The target was a UspA domain-containing protein from Nonomuraea, and the starting design was a 64-residue minibinder.

Target sequence: MPLLVVGYDRHPAAQSALRTAAELADRLRARLLVLHVVDLEDYPIDPDAADWEAWAERAVSAERASAEALLAAHRLPWSFQVDHGEPGRRLLELAARHDALMIVIGVVRHEWGAHLLTGSVAKQLTRHTDRPVLLVPEQHPL

Starting binder sequence: MKIKYELKTGDDANELIQVIEEMPKDDSDDDVKVYVGDDDDDDFHFIYFESSSGDMLVLVVFVR

The predicted pose of the binder on its target:
Amino acid sequence: MPLLVVGYDRHPAAQSALRTAAELADRLRARLLVLHVVDLEDYPIDPDAADWEAWAERAVSAERASAEALLAAHRLPWSFQVDHGEPGRRLLELAARHDALMIVIGVVRHEWGAHLLTGSVAKQLTRHTDRPVLLVPEQHPL
Amino acid sequence: MKIKYELKTGDDANELIQVIEEMPKDDSDDDVKVYVGDDDDDDFHFIYFESSSGDMLVLVVFVR
């Protein structure tokens, strides 16, 4: 069963990316691995502390709930993981570890100017990926 | 449209491109433009899926 790795937070572009990834996974009969990468500068707790996993889970519970709500209309297998550090690097590592078919991330629409990628995560993925990457702008609501 | 790109596994990327082209992008009809953008890297290409409203997906593919 193919695997899609999706970079996710509650930002509108990332929500659009998750919706798009779910639709694609349904058609490909794939599963999703949803990755949320926390920014350690937003957390005063030492990430090496013994309780960092519990802290991270509490801090990201809203992100998990949001992803679950978006995927509720789909009958595809999915899981949610959290990590810390640079999102692009973590996405590449996770995709390689699971031999993912592709990576999906959201991008801001004005990042398309002159066919150049300006987002740091998108730029890192396109320069270092060894698998397809789908870049999804924030989509117009129905 | 038929684009000859090879995935890292050696498989043809056209099925993936076709599935993405057929996905809904917005409320408009199936007026989706698919084209390949220029890039600075011989190993990767950008495939653009543009709807009539200007919404766009970009697929970055590895070329062997």

All structures here were computed, and every change in binding reflects a model's assessment of the interface, not a measurement.

The binder's third strand lay along a target strand, with backbone hydrogen bonds from binder V58 to target L135 and from binder V60 to target V133. Between them, binder L59 rested against target L134. The binder's first helix used L16, V19, I20 and M23 to cover a largely hydrophobic patch around target L24. From the second strand, binder F46 reached target L117 and T126, while binder K8 and D55 formed salt bridges with target D130 and R109, respectively.

Each mutant was compared with the parent sequence, meaning the best design up to that point. Mutations, always in the binder, were carried forward only when the mutant improved on that parent.

I20→M + V60→W was predicted to be strongly deleterious. In the parent, I20 lay against target L24, and V60 met target T126 while pairing with V133. The mutant could not be placed reliably, so its contacts were unknown. Tryptophan may have been too bulky for the paired strand, or methionine may have fitted the helical patch poorly.

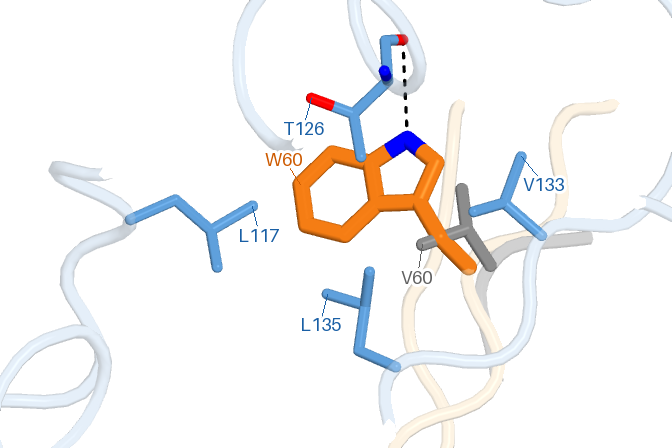
V60→W is shown near target L117, T126, V133 and L135, with the old side chain gray, the new one orange and target residues blue. Each close-up shows one of several predicted models, with close polar atoms joined by dashes; the discussion ignores those that don't recur across predictions.

Y48→T + V60→I was predicted to be neutral. Shortening Y48 removed its contact with target H115. I60 kept the backbone bond and the contact with target T126, and its extra carbon brought it against V133 and L135. Binder D55 and M56 also engaged target Q139. The gains and the loss may have cancelled, or each may have mattered little.

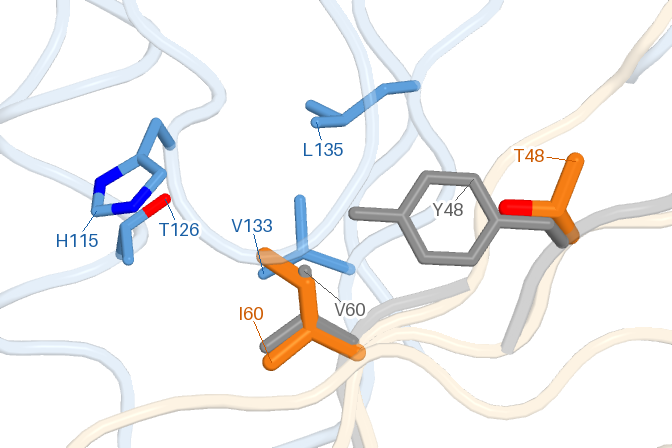
V60→I and Y48→T are shown with target H115, T126, V133 and L135.

With P24→F + F44→V, the modelled interface improved greatly, and this mutant became the parent sequence. The mutated residues' own contacts did not explain the gain: P24 had only grazed target E23 and R27, F24 found no lasting partner, and position 44 stayed marginal to target T126.

Elsewhere, binder D26 gained a salt bridge with target R27 and binder V60 reached target L135, although binder V19 left target L24 and binder D27 approached the similarly charged target E23. Proline lacks the amide hydrogen that a helix needs, so removing it may have repositioned the following residues, but neither mutation was tested alone.

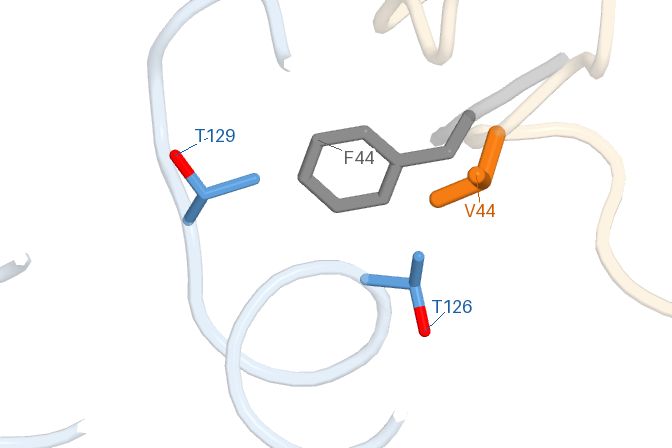
F44→V is shown with target T126 and T129.

M56→L + V60→I left the modelled interface essentially unchanged, even though the binder sat differently. L56 kept methionine's contact with target W112 but lost the backbone bond to Q139. I60 now faced target P132 and L134 instead of T126 and L135, and its bond to V133 was gone, while binder L59 paired with target L135. The strand had apparently found an alternative alignment that the model rated similarly.

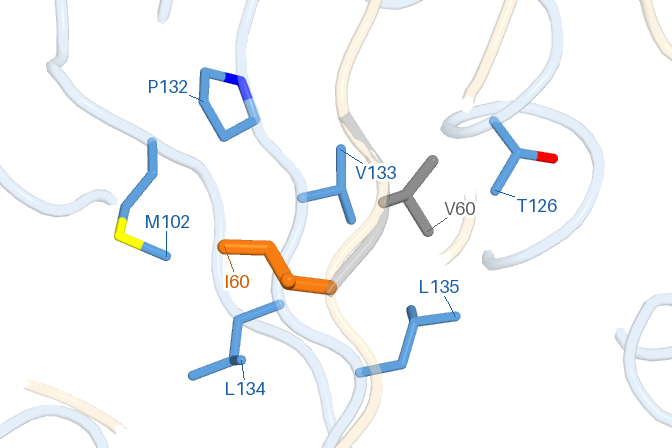
V60→I is shown with target M102, T126, P132, V133, L134 and L135.

V19→T + D55→Q was neutral in the prediction. Threonine has nearly the shape of valine, and it preserved the contacts with target R27 and L28 despite its hydroxyl group. D55 had rested against target Q139, whereas Q55 only brushed R109, Q139 and H140, suggesting that little depended on that contact.

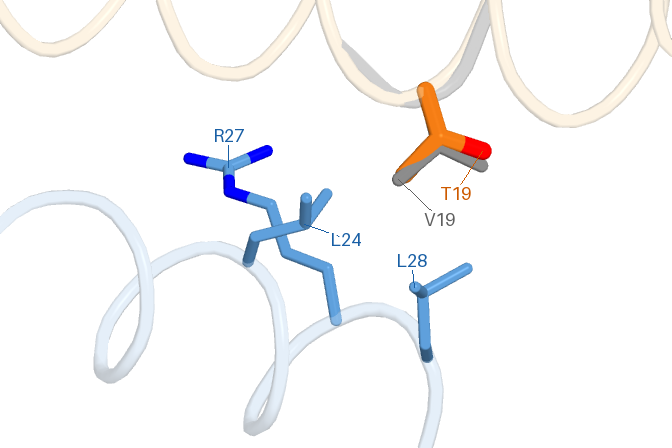
V19→T is shown with target L24, R27 and L28.

The modelled interface deteriorated with E50→D + L59→V. Neither acidic residue at position 50 held a target contact. L59 had sat firmly against target L134, but the shorter valine hardly reached V133 or L134, and binder F62 lost target T129. New contacts from binder L16 and V58 did not compensate. Lost hydrophobic reach at position 59 was the likelier cause.

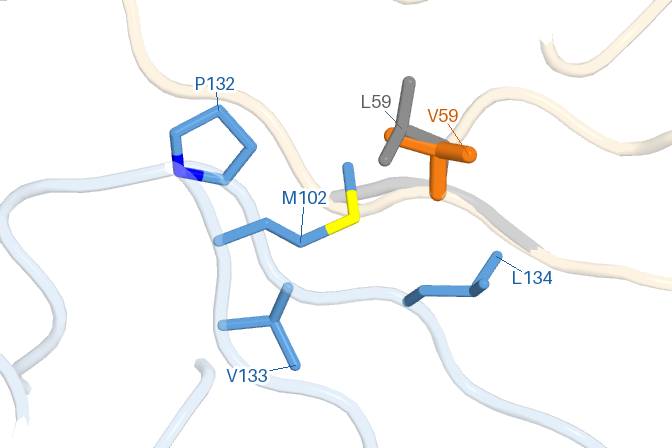
L59→V is shown with target M102, P132, V133 and L134.

V60→I + F62→P was predicted to be beneficial, and both mutations entered the parent sequence. I60 added side-chain contact with target V133 while retaining the backbone bond and its neighbours T126 and L135. F62 had touched target T129 and D130, and P62 extended this to R131 and P132. Binder V58 also gained target W112, while binder G54 lost a bond to target R109.

Proline's compact, rigid ring plausibly suited the place where the target loop leads into the strand. The earlier neutral mutants containing I60 hinted that proline mattered, although they carried other mutations and came from other parents.

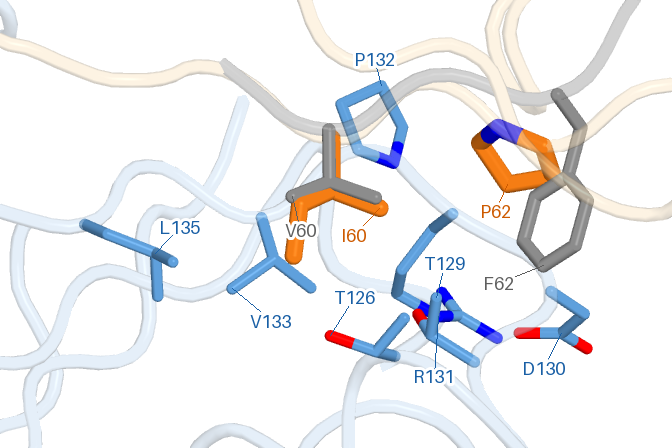
V60→I and F62→P are shown with target T126, T129, D130, R131, P132, V133 and L135.

E50→V + M56→L made no appreciable difference to the modelled interface. Position 50 remained out of steady contact. L56 kept methionine's partner, target W112, and added L116 and P137, while binder G54 regained its bond to target R109. More contacts at this end of the strand did not amount to stronger predicted binding.

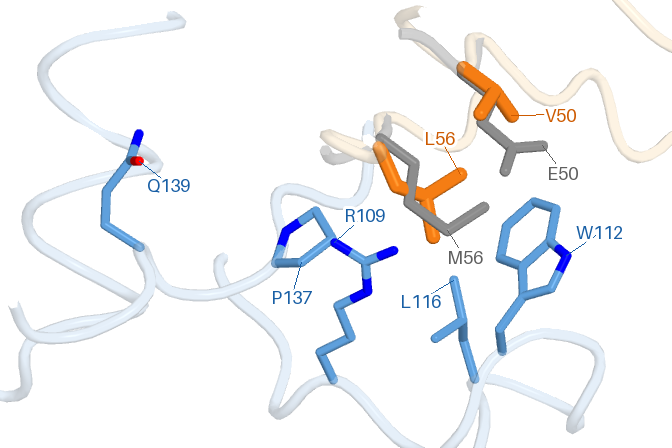
M56→L and E50→V are shown with target R109, W112, L116, P137 and Q139.

For E22→M + D26→S, the prediction was neutral. Position 22 only skimmed target R27 with either side chain. Serine gave up the salt bridge that D26 had made with the same arginine, which suggested that this ion pair was dispensable. Exposed salt bridges often contribute little because water competes for both charges.

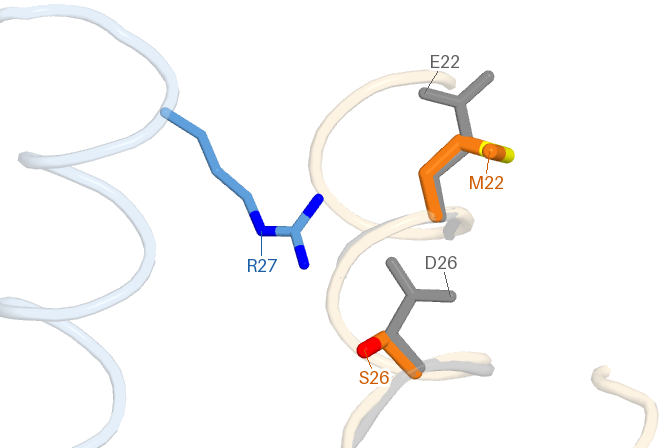
D26→S and E22→M are shown with target R27.

D42→N + M56→L was predicted to be neutral. Loop position 42 had no stable partner, charged or uncharged. L56 retained the contact with target W112 and added P137, again behaving as an equivalent hydrophobic replacement for methionine.

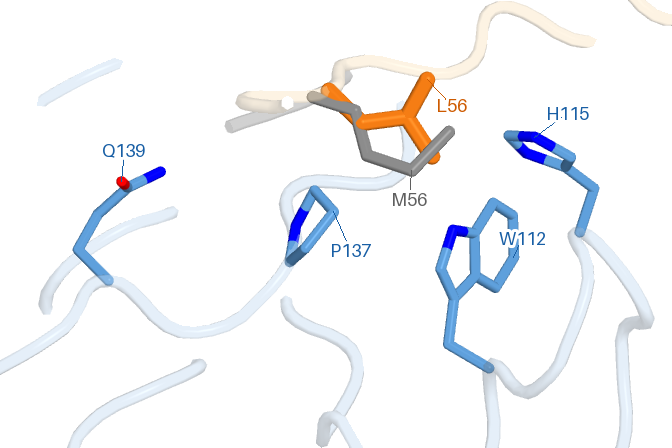
M56→L is shown with target W112, H115, P137 and Q139.

The modelled interface held steady under D40→N + V58→A. Position 40 stayed clear of the target. Alanine preserved V58's contacts with target W112 and L135, as well as the backbone bond to L135. Position 58 therefore seemed to contribute mainly through strand pairing, for which a small side chain sufficed.

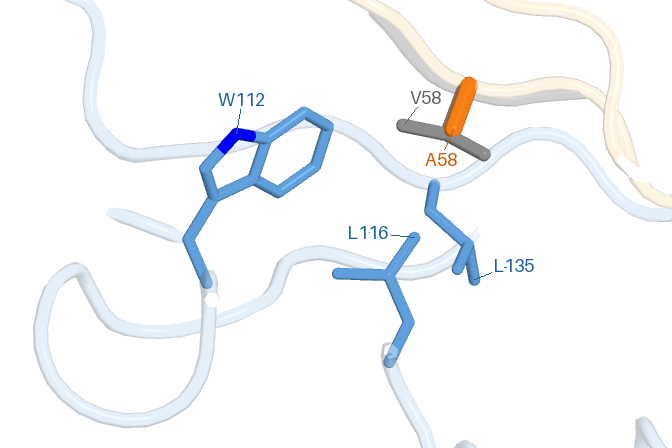
V58→A is shown with target W112, L116 and L135.

D55→H + I60→M had a neutral predicted effect. D55 had been only loosely near target Q139, while histidine formed a hydrogen bond to the backbone of target H140. M60 kept all of isoleucine's interactions and also reached target L125. The site evidently had room for a longer, flexible side chain, but filling it brought no clear benefit.

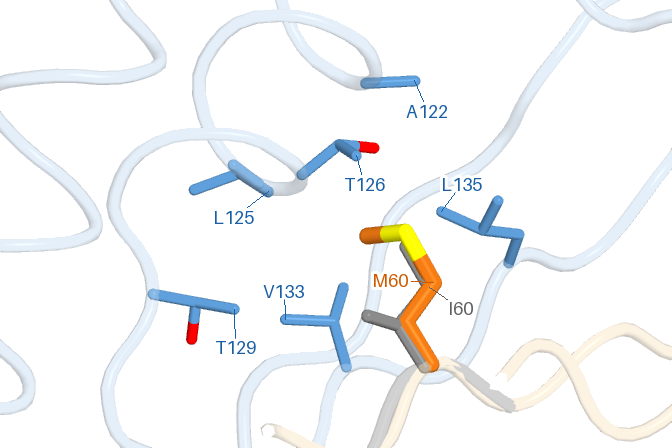
I60→M is shown with target A122, L125, T126, T129, V133 and L135.

With I20→R + D55→N, the modelled interface deteriorated sharply, and the model found no dependable placement for the binder. D55 had been peripheral, and other polar replacements there had been tolerated. I20, in contrast, had covered target L24. Arginine would put a charge against that hydrophobic surface, near the positive target R27, making it the more probable cause.

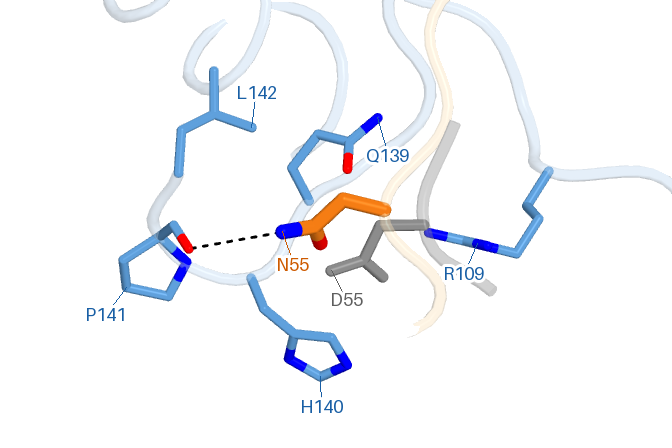
D55→N is shown with target R109, Q139, H140, P141 and L142.

D55→F + P62→A was predicted to be deleterious. Phenylalanine turned a marginal contact into packing against target Q139 and H140. Alanine, however, retained only target D130 from the T129 to P132 stretch that proline had covered. This supported a role for the proline ring, although a cost from F55 could not be excluded.

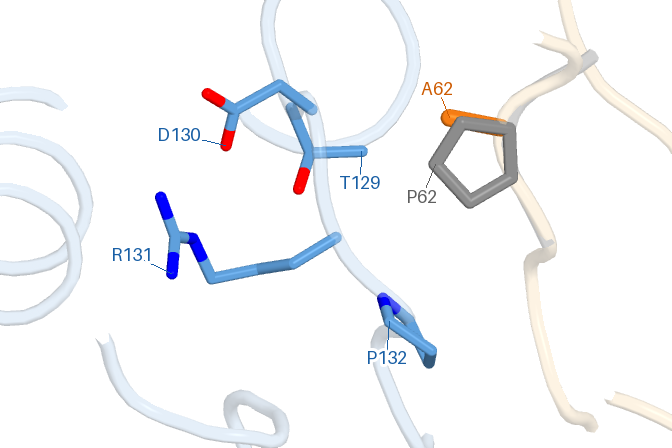
P62→A is shown with target T129, D130, R131 and P132.

L7→K + V44→L came out neutral in the model. Lysine abandoned the contact that L7 had made with target P132, while the longer L44 closed the gap to target T126. Either the two effects offset each other or both positions were minor contributors.

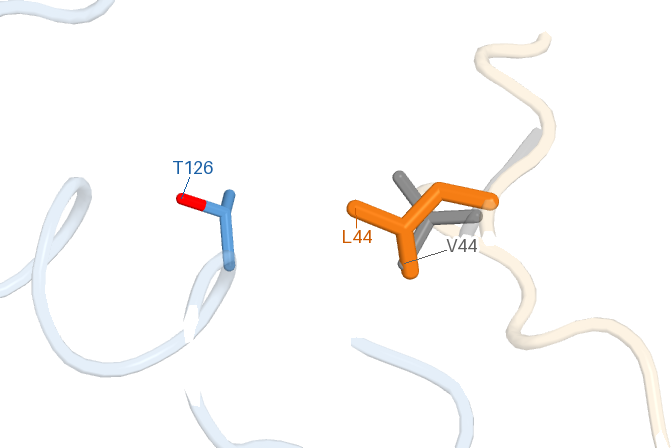
V44→L is shown with target T126.

F46→L + L59→Q was predicted to be severely deleterious, and the binder moved on the target. F46 had lain against target L116 and T126, whereas leucine merely grazed L117. Q59 lost leucine's close fit against target L134. New contacts from binder D26 and V44 did not make up for this. A polar amide probably suited the hydrophobic strand surface poorly, but the missing aromatic ring may have mattered as much.

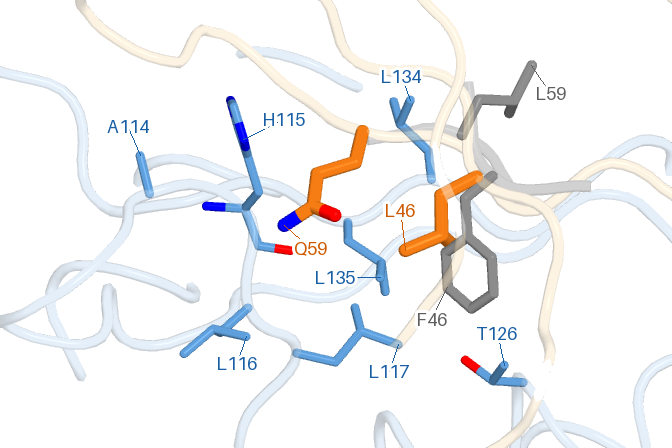
L59→Q and F46→L are shown with target A114, H115, L116, L117, T126, L134 and L135.

The modelled interface neither improved nor deteriorated with D26→Q + M56→E. Q26 replaced the salt bridge to target R27 with a hydrogen bond. E56 exchanged methionine's contact with target W112 for a salt bridge to R109, a hydrogen bond to H115 and contact with P137, and binder T9 reached target P2. With both polar and nonpolar partners nearby, position 56 appeared to accept either chemistry.

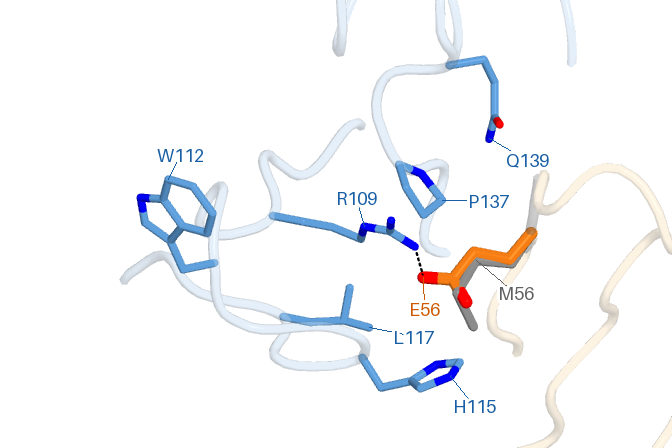
M56→E is shown with target R109, W112, H115, L117, P137 and Q139.

E22→A + D26→P was deleterious in the prediction. Position 22 remained marginal to target R27, and P26 lost the salt bridge without gaining another contact. Serine and glutamine had been tolerated there, so the missing charge was an unlikely explanation. Proline more plausibly distorted the helix, consistent with binder D27 moving away from target E23.

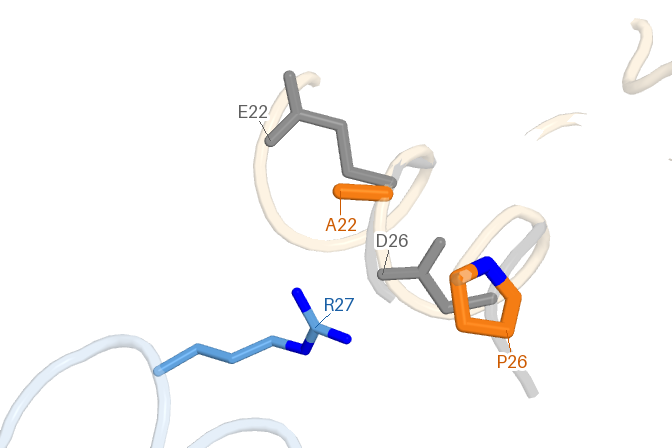
D26→P and E22→A are shown with target R27.

L7→W + D26→H was predicted to be neutral. Tryptophan rested on target P132 as leucine had, with no apparent return on its larger surface. H26 gave up the salt bridge and stayed only loosely near target R27, while binder V44 moved into contact with target T126.

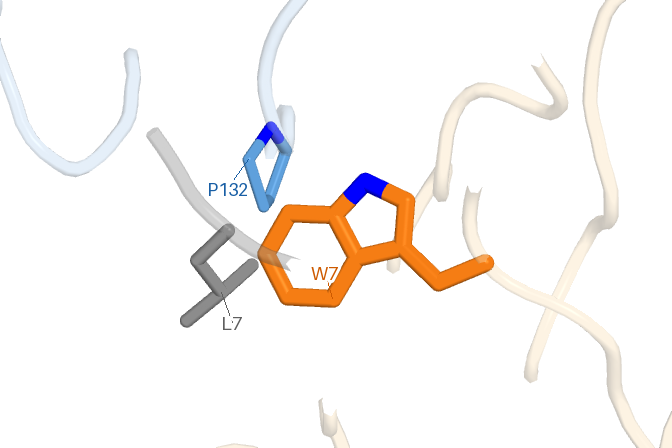
L7→W is shown with target P132, with the old binder superimposed on the new pose.

The best design overall carried P24→F + F44→V + V60→I + F62→P. Its interface was modelled with confidence, and its predicted binding was far better than that of the starting design.

Final binder sequence: MKIKYELKTGDDANELIQVIEEMFKDDSDDDVKVYVGDDDDDDVHFIYFESSSGDMLVLIVPVR

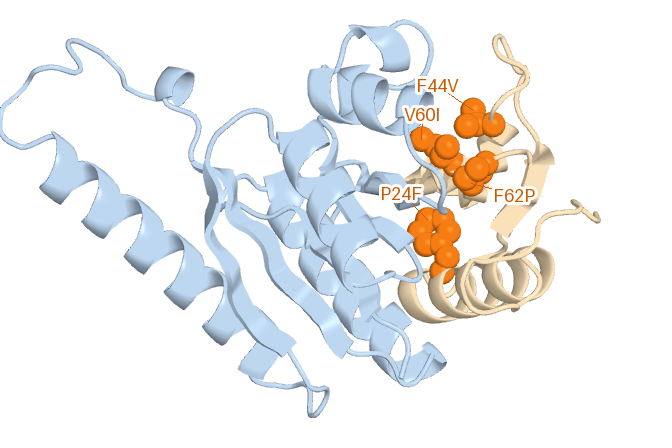
The final complex is shown with the target pale blue, the binder pale orange and the side chains that differ from the start as orange spheres.

Taken together, the predictions favored a binder strand paired with target V133 and L135 through positions 60 and 58, with hydrophobic support on both sides. Position 58 accepted valine or alanine, and position 60 accepted valine, isoleucine or methionine. The preferred residues were leucine at 59 against target L134, proline at 62 against the target's T129 to P132 loop, phenylalanine at 46 against target L116 and T126, and isoleucine at 20 against target L24. Binder positions 7, 19, 55 and 56 were more permissive, and extra contacts at the margins brought little predicted gain.

The predictions argued against shortening position 59 or making it polar, shrinking 46 or 62, placing tryptophan at 60, and replacing I20 with methionine or arginine. They also favored keeping proline out of helical positions 24 and 26. Because every mutant carried two mutations, these preferences remained inferences from paired changes.